# Nanobody variants against a cyanobacterial YqgF/RNase H-like protein

This site on the YqgF/RNase H-like domain-containing protein from Cyanobacteriota posed a problem of mixed chemistry. Nonpolar side chains lay among acidic, basic and amide groups across strands, helices and loops, so a binder had to cover greasy surface while leaving polar groups with a partner or access to water. The structures and outcomes described here are computed predictions, not measurements, and real binding may differ.

Target sequence: MPVLLGFDPGRDKCGVVLRSARGEWLFQEVVPAAAALEIIYNLYQQYQPDVLVMGDQTTHRQWRQQLQQRLPGVNLVTVDERYSTLEAQNKYWKLYPAQGWRRLLPPGLRPLPRPVDDVAAMILVERYCQQHSPA

Starting nanobody sequence: EVQLVESGGGVVQPGGSLRLSCAASGSISRISAWYWYRQAAGIERELIATIFRENSTMYVDSVKGRFTISRDNSENTMYLQMNSLRAEDTGLYYCAAFILERPIIYEYWGQGTLVTVSS

In silico complex, binder last:
Amino acid sequence: MPVLLGFDPGRDKCGVVLRSARGEWLFQEVVPAAAALEIIYNLYQQYQPDVLVMGDQTTHRQWRQQLQQRLPGVNLVTVDERYSTLEAQNKYWKLYPAQGWRRLLPPGLRPLPRPVDDVAAMILVERYCQQHSPA
Amino acid sequence: EVQLVESGGGVVQPGGSLRLSCAASGSISRISAWYWYRQAAGIERELIATIFRENSTMYVDSVKGRFTISRDNSENTMYLQMNSLRAEDTGLYYCAAFILERPIIYEYWGQGTLVTVSS
């Protein structure tokens, strides 16, 4: 299995994740947008990901240019990010089960205690795997 | 509101060591990540080390193996142990703290502490 770096870019914050060849999440963070490029570069030096997976949102061209400049030869693949925010919200509660009053609400209606850009980046990696899996 | 104060900068000979501290004060909230940046004269501020909420760390190549970032959550303080210092490590060192609160993200910066490495 390839080593995959997932990247959910944003203006102020970004989600960055790394999945090992064995399917383990070795890195999972929401980071400042200003730090994202250097963090990704460091992850490339340390883990040598085979693919950088990014969403196809409107700002991806600017990030693609910066990533290609900082990481010449990067294998950057975009995936469909439609509904990724809702899916990330649901996945967050599966990963971190709700406590107290939030348990009275369905997962899609529970207020998140923090941004989940890291979970959104996980969703992008999972979508990449579905698109590139043998049928 | 959070205020960050760096300390521990100074003048040191090549090969020497310094320990920088960054203390958070004010309206303390949980800090999700701490960052050390440095800025040499005429150069853009560069990220050099990060420590995340779960104590994972990241270093840029130029400092890896020589610098160690750590934190004490009970004191809301981050440290940078700098060993085997070189002339190119001279610069103004800034700490930054990243706080995630929905829907807002806060970045807080210190004023900087000067490190001079000279023979």

Numbering is sequential along each chain and follows no antibody scheme. At the start, the nanobody's CDR2 and nearby framework lay against the target strand around Glu29 and the helix around Ile39. CDR1 touched target Pro32, while CDR3 reached from there to the target loop around Arg114. Each design was made from, and compared with, the best so far, called the parent.

Design 1. Leu100→Thr in CDR3 gave much lower predicted affinity. The leucine had rested against target Val30 and Pro115, and the variant could not be placed reliably on the target. A shorter, more polar side chain probably covered this nonpolar patch poorly. The starting design remained the parent.

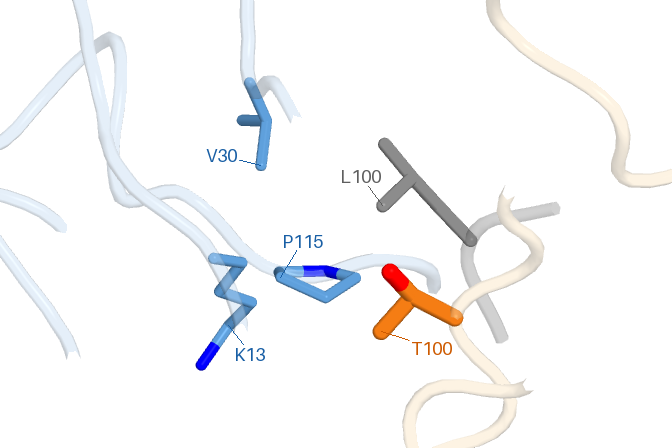
Leu100→Thr laid onto the parent's pose near target Lys13, Val30 and Pro115, with the old side chain gray, the new one orange and target residues blue. Each close-up shows one of several predicted models, with close polar atoms joined by dashes; the discussion ignores those that don't recur across predictions.

Design 2. Glu107→Met in CDR3 was predicted to be severely damaging and was dropped. The glutamate had only grazed target Pro32, yet no dependable complex was obtained with methionine. So slight a contact did not explain the size of the loss.

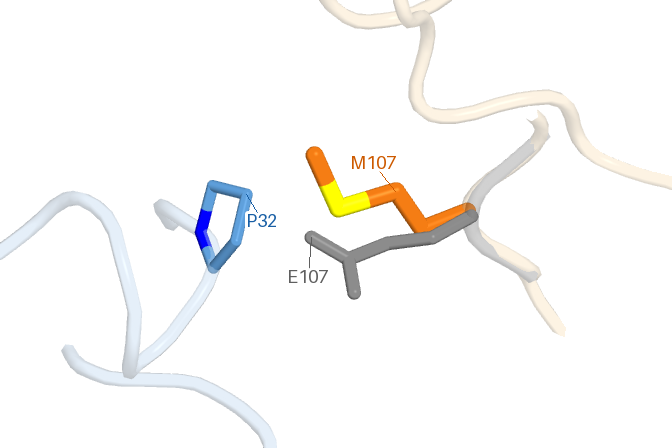
Glu107→Met laid onto the parent's pose beside target Pro32.

Design 3. With Glu54→Arg in CDR2, predicted affinity was higher. The glutamate had made no consistent contact, whereas arginine hydrogen-bonded to the backbone of target Gln28. Its reach and hydrogen-bond donors plausibly suited this strand, which also carried the acidic Glu29. Elsewhere, binder Leu100 gained contact with target Arg114, and binder Arg102 bonded to the backbone of target Leu112. This design became the parent.

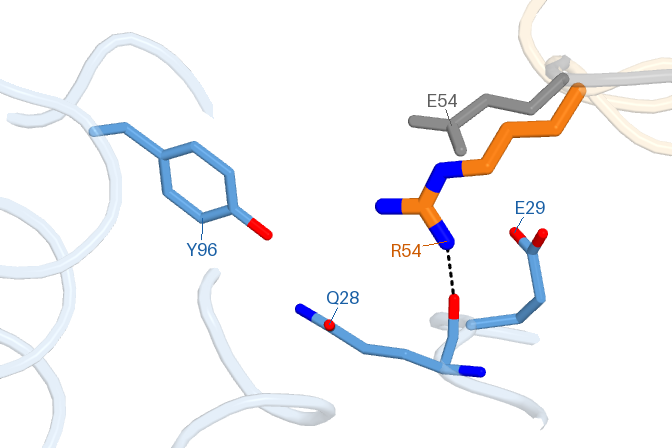
Glu54→Arg with target Gln28, Glu29 and Tyr96.

Design 4. Arg102→Gly in CDR3 was predicted to be tolerated, with little change. The arginine had lain against target Leu112 and Arg114 and bonded to the Leu112 backbone. Glycine instead formed a main-chain hydrogen bond with target Pro113, while binder Leu100 lost contact with target Arg114. The new bond may have offset the losses. The parent was kept.

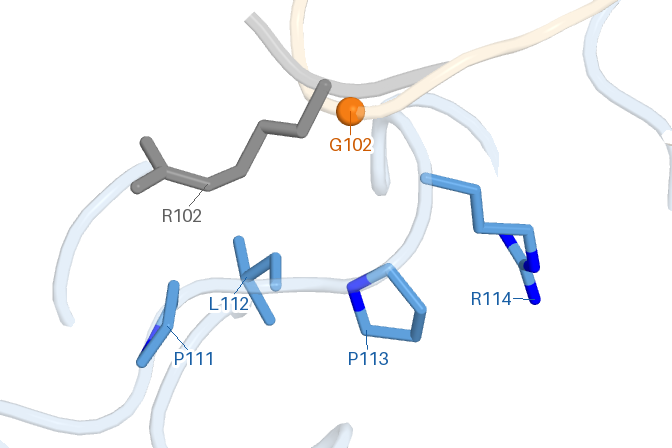
Arg102→Gly with target Pro111, Leu112, Pro113 and Arg114.

Design 5. Combining Arg54→Gly and Met58→Leu in CDR2 with Ile105→Val in CDR3 lowered predicted affinity sharply. In the parent, Arg54 had bonded to target Gln28, Met58 had contacted target Phe27, Ile39, Asn42 and Leu43, and Ile105 had met target Lys13 and Pro115. The variant had no convincing binding mode and was discarded. The effect of removing a hydrogen bond could not be separated from that of reshaping the nonpolar contacts.

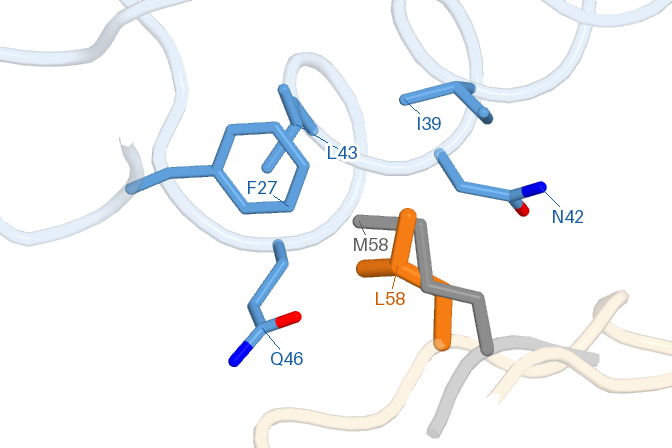
Met58→Leu with target Phe27, Ile39, Asn42, Leu43 and Gln46.

Design 6. Phe98→Arg in CDR3 was predicted to be highly damaging. The ring had covered target Val30, Val31 and Pro32, and with arginine the binder's placement became uncertain. Burying a charge on this nonpolar stretch, near target Lys13, was probably costly. Phe98 stayed.

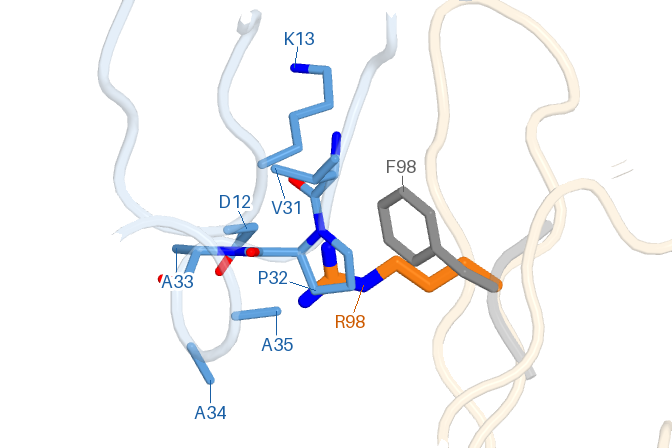
Phe98→Arg laid onto the parent's pose near target Asp12, Lys13, Val31 and Pro32.

Design 7. Leu100→Lys left predicted affinity far below the parent's and was rejected. Leucine had contacted target Val30, Arg114 and Pro115, while the lysine variant yielded no trustworthy complex. Repulsion from target Arg114 may have contributed, but the similar result with threonine suggested a need for nonpolar bulk here.

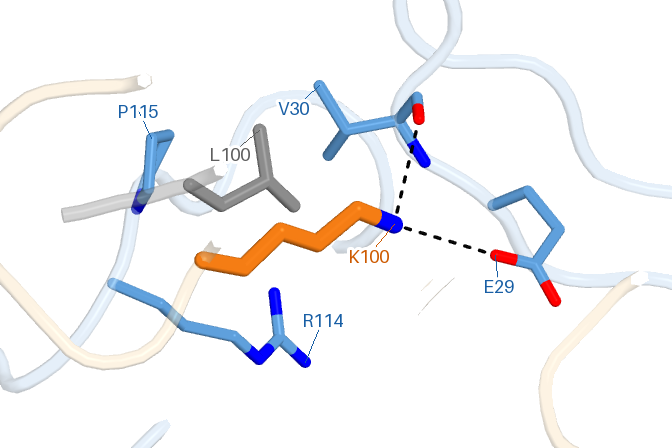
Leu100→Lys with target Glu29, Val30, Arg114 and Pro115.

Design 8. Ala33→Ser in CDR1 was predicted to be strongly advantageous. Neither residue touched the target consistently. Elsewhere, binder Arg54 gained a hydrogen bond to target Tyr96 and binder Tyr106 met target Lys13, while binder Arg102 lost its contacts with target Leu112 and Arg114. The hydroxyl may have adjusted the binder's loops, though the contacts did not account for so large a gain. This design became the parent.

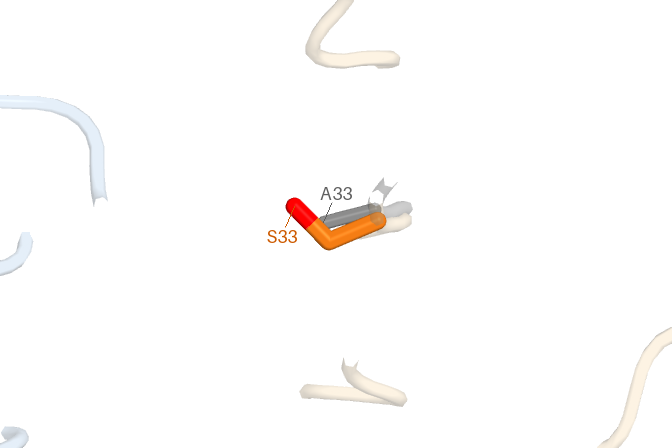
Ala33→Ser, with no target residue close enough to be drawn.

Design 9. With Phe98→Leu, predicted affinity was lower. Phenylalanine had spanned target Val30, Val31 and Pro32, but leucine reached only Pro32. Binder Tyr35 and Tyr106 also parted from target Ala35 and Lys13, respectively. Gains elsewhere, including a backbone hydrogen bond from binder Arg54 to target Glu29, apparently did not make up for the reduced coverage. The parent was unchanged.

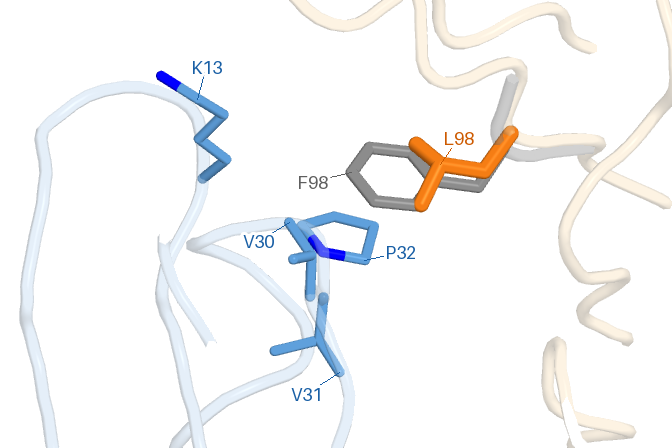
Phe98→Leu with target Lys13, Val30, Val31 and Pro32.

Design 10. Arg53→Ser in CDR2, together with Phe98→Leu and Ile105→Leu, raised predicted affinity. Binder Arg53 had sat near the like charge of target Arg114, whereas serine bonded to target Glu29 through both backbone and side chain. Binder Arg54 also gained bonds to target Gln28 and Glu29. Leu98 kept the ring's contacts with target Val31 and Pro32 and traded Val30 for Lys13. Where Ile105 had lacked a stable contact, Leu105 made a backbone hydrogen bond to target Lys13 and took over target Val30 and Pro115 from binder Leu100. Since Phe98→Leu alone had been damaging, the benefit probably depended on one or both of its companions. All three were carried forward.

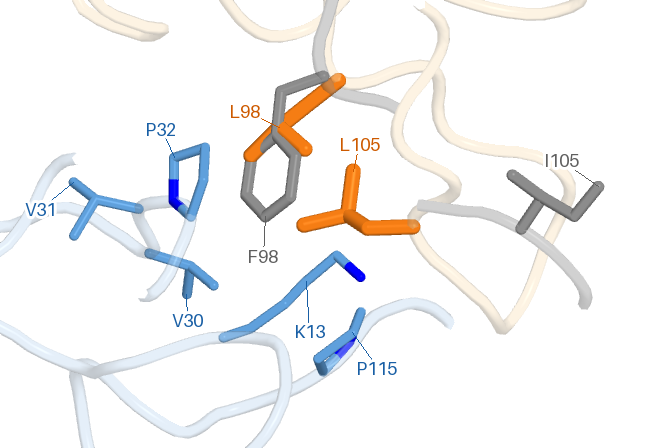
Phe98→Leu and Ile105→Leu with target Lys13, Val30, Val31, Pro32 and Pro115.

Design 11. Tyr59→Thr in CDR2, Arg102→Val and Leu105→Trp were jointly predicted to be damaging and were not kept. Position 59 lost its backbone hydrogen bond to target Asn42. Tryptophan shifted to target Asp12, Lys13 and Pro32, losing the bond to Lys13 and leaving target Val30 and Pro115 to binder Leu100. Valine contacted more of the target loop than arginine had and bonded to the Pro113 backbone. The losses seemed to outweigh that gain, but no single replacement could be blamed.

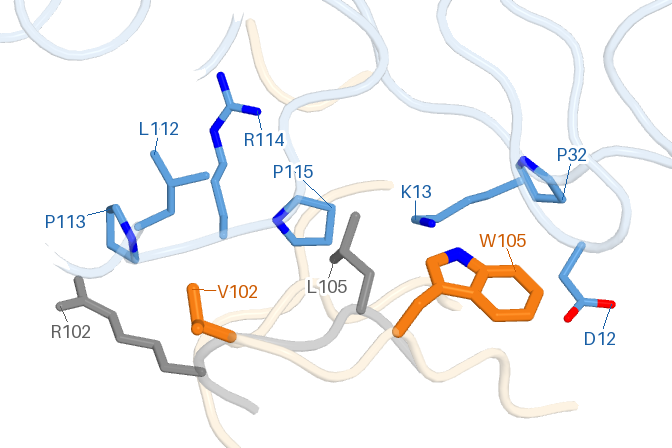
Leu105→Trp and Arg102→Val with target Asp12, Lys13, Pro32 and Leu112 through Pro115.

Design 12. Leu105→Arg left predicted affinity about the same. Arginine made no lasting contact, giving up leucine's hold on target Lys13, Val30 and Pro115. However, binder Leu100 returned to target Val30 and Pro115, and binder Tyr106 to target Lys13, so neighbours appeared to compensate. The parent retained Leu105.

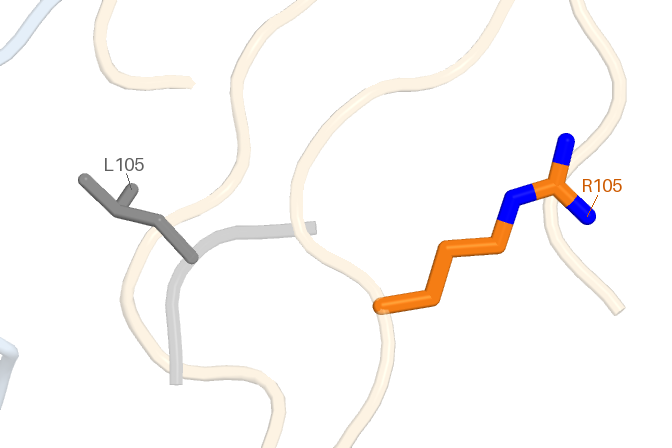
Leu105→Arg, with the parent laid onto the new pose and no target residue close enough to be drawn.

Design 13. Trp34→Met in CDR1, with Leu98→Tyr and Pro103→Gly in CDR3, gave much lower predicted affinity. Of target Lys13, Val31 and Pro32, position 98 kept only Pro32, and binder Arg54 and Leu105 lost their backbone bonds to target Glu29 and Lys13. Position 34 had no regular contact before or after, and position 103 only brushed the target loop. Altered internal packing, a looser CDR3 or a poorly fitting tyrosine could each have contributed. The design was set aside.

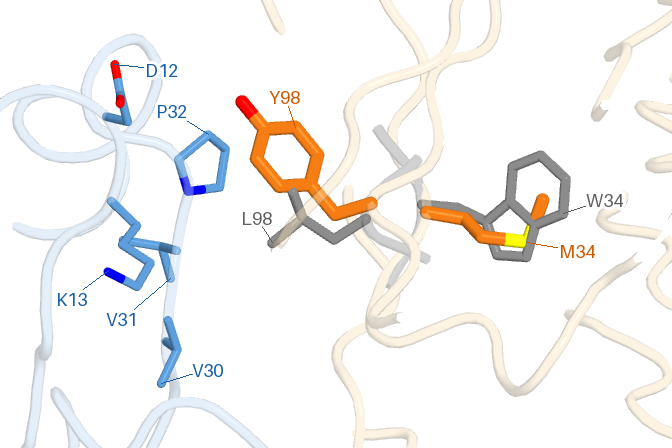
Leu98→Tyr and Trp34→Met with target Asp12, Lys13, Val30, Val31 and Pro32.

Design 14. The combination of Tyr35→Trp in CDR1, Phe52→Val in CDR2 and Leu105→Trp was predicted to be very damaging. Binder Tyr35 had leaned on target Pro32, Phe52 on target Phe27, Glu29, Val31 and Ile39, and Leu105 on target Val30 and Pro115. No reliable complex emerged, so crowding by the tryptophans and a gap left by valine both remained possible causes. The parent stood.

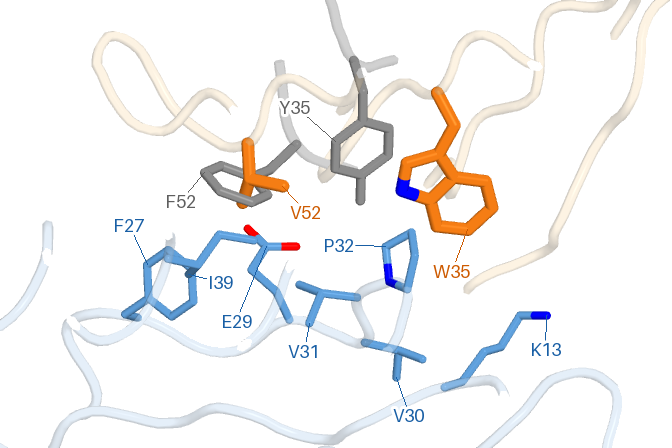
Phe52→Val and Tyr35→Trp with target Phe27, Glu29, Val31, Pro32 and Ile39.

Design 15. Phe52→Gly alone made predicted affinity far lower and was not adopted. The ring had bridged target Phe27, Glu29, Val31 and Ile39, while glycine scarcely reached Glu29. Binder Arg54 and Tyr59 lost their backbone bonds to target Glu29 and Asn42, and binder Arg30 came near the like charge of target Arg114. A new contact between binder Thr50 and target Ile39 was apparently a poor substitute. The ring probably both buried nonpolar surface and held CDR2 in position.

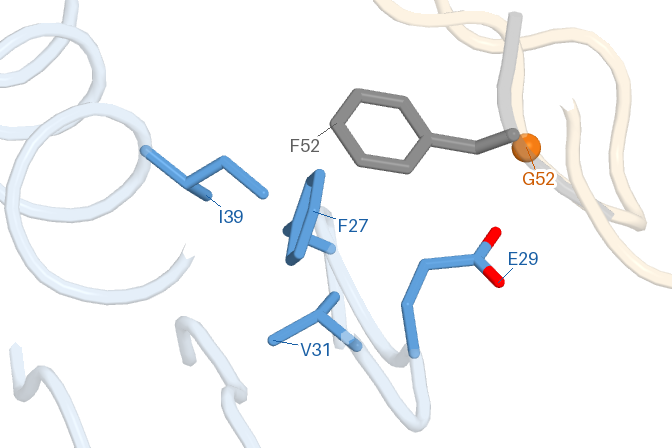
Phe52→Gly with target Phe27, Glu29, Val31 and Ile39.

Design 10 was the best overall, with much higher predicted affinity than the start and a confidently modelled interface. It carried Ala33→Ser, Arg53→Ser, Glu54→Arg, Phe98→Leu and Ile105→Leu.

Final nanobody sequence: EVQLVESGGGVVQPGGSLRLSCAASGSISRISSWYWYRQAAGIERELIATIFSRNSTMYVDSVKGRFTISRDNSENTMYLQMNSLRAEDTGLYYCAALILERPILYEYWGQGTLVTVSS

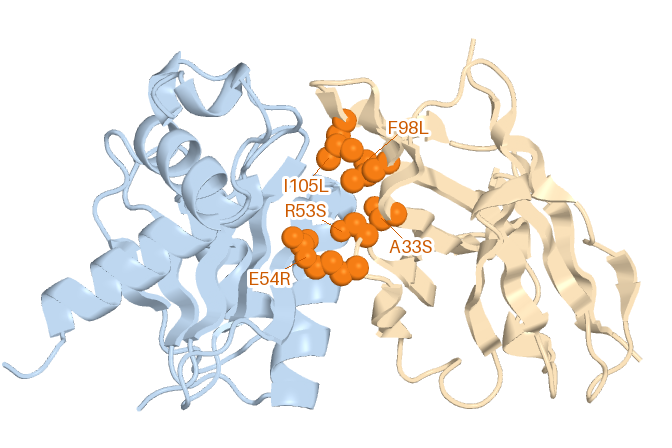
The whole final complex, with the target pale blue, the binder pale orange and side chains that differ from the start as orange spheres.

The predictions favored a nonpolar centre bordered by hydrogen bonds. On the binder, this meant an aromatic ring at 52 between the target's strand and helix, phenylalanine or leucine at 98 over target Val31 and Pro32, and leucine at 100 or 105 covering target Val30 and Pro115. Phenylalanine did better than leucine at 98 when nothing else changed. At the border, the predictions favored Arg54 bonding to the target strand and Ser33 acting indirectly, while Ser53 beside target Glu29 was supported only in combination. Binder Glu107 was worth keeping despite its modest contact, and Tyr35, Met58 and Tyr59 contacted the target but were never varied alone. There was some latitude at positions 102 and 105, which accepted glycine and arginine, respectively. The replacements to avoid were those that removed the ring at 52, put positive charge at 98 or 100, or made position 100 small and polar.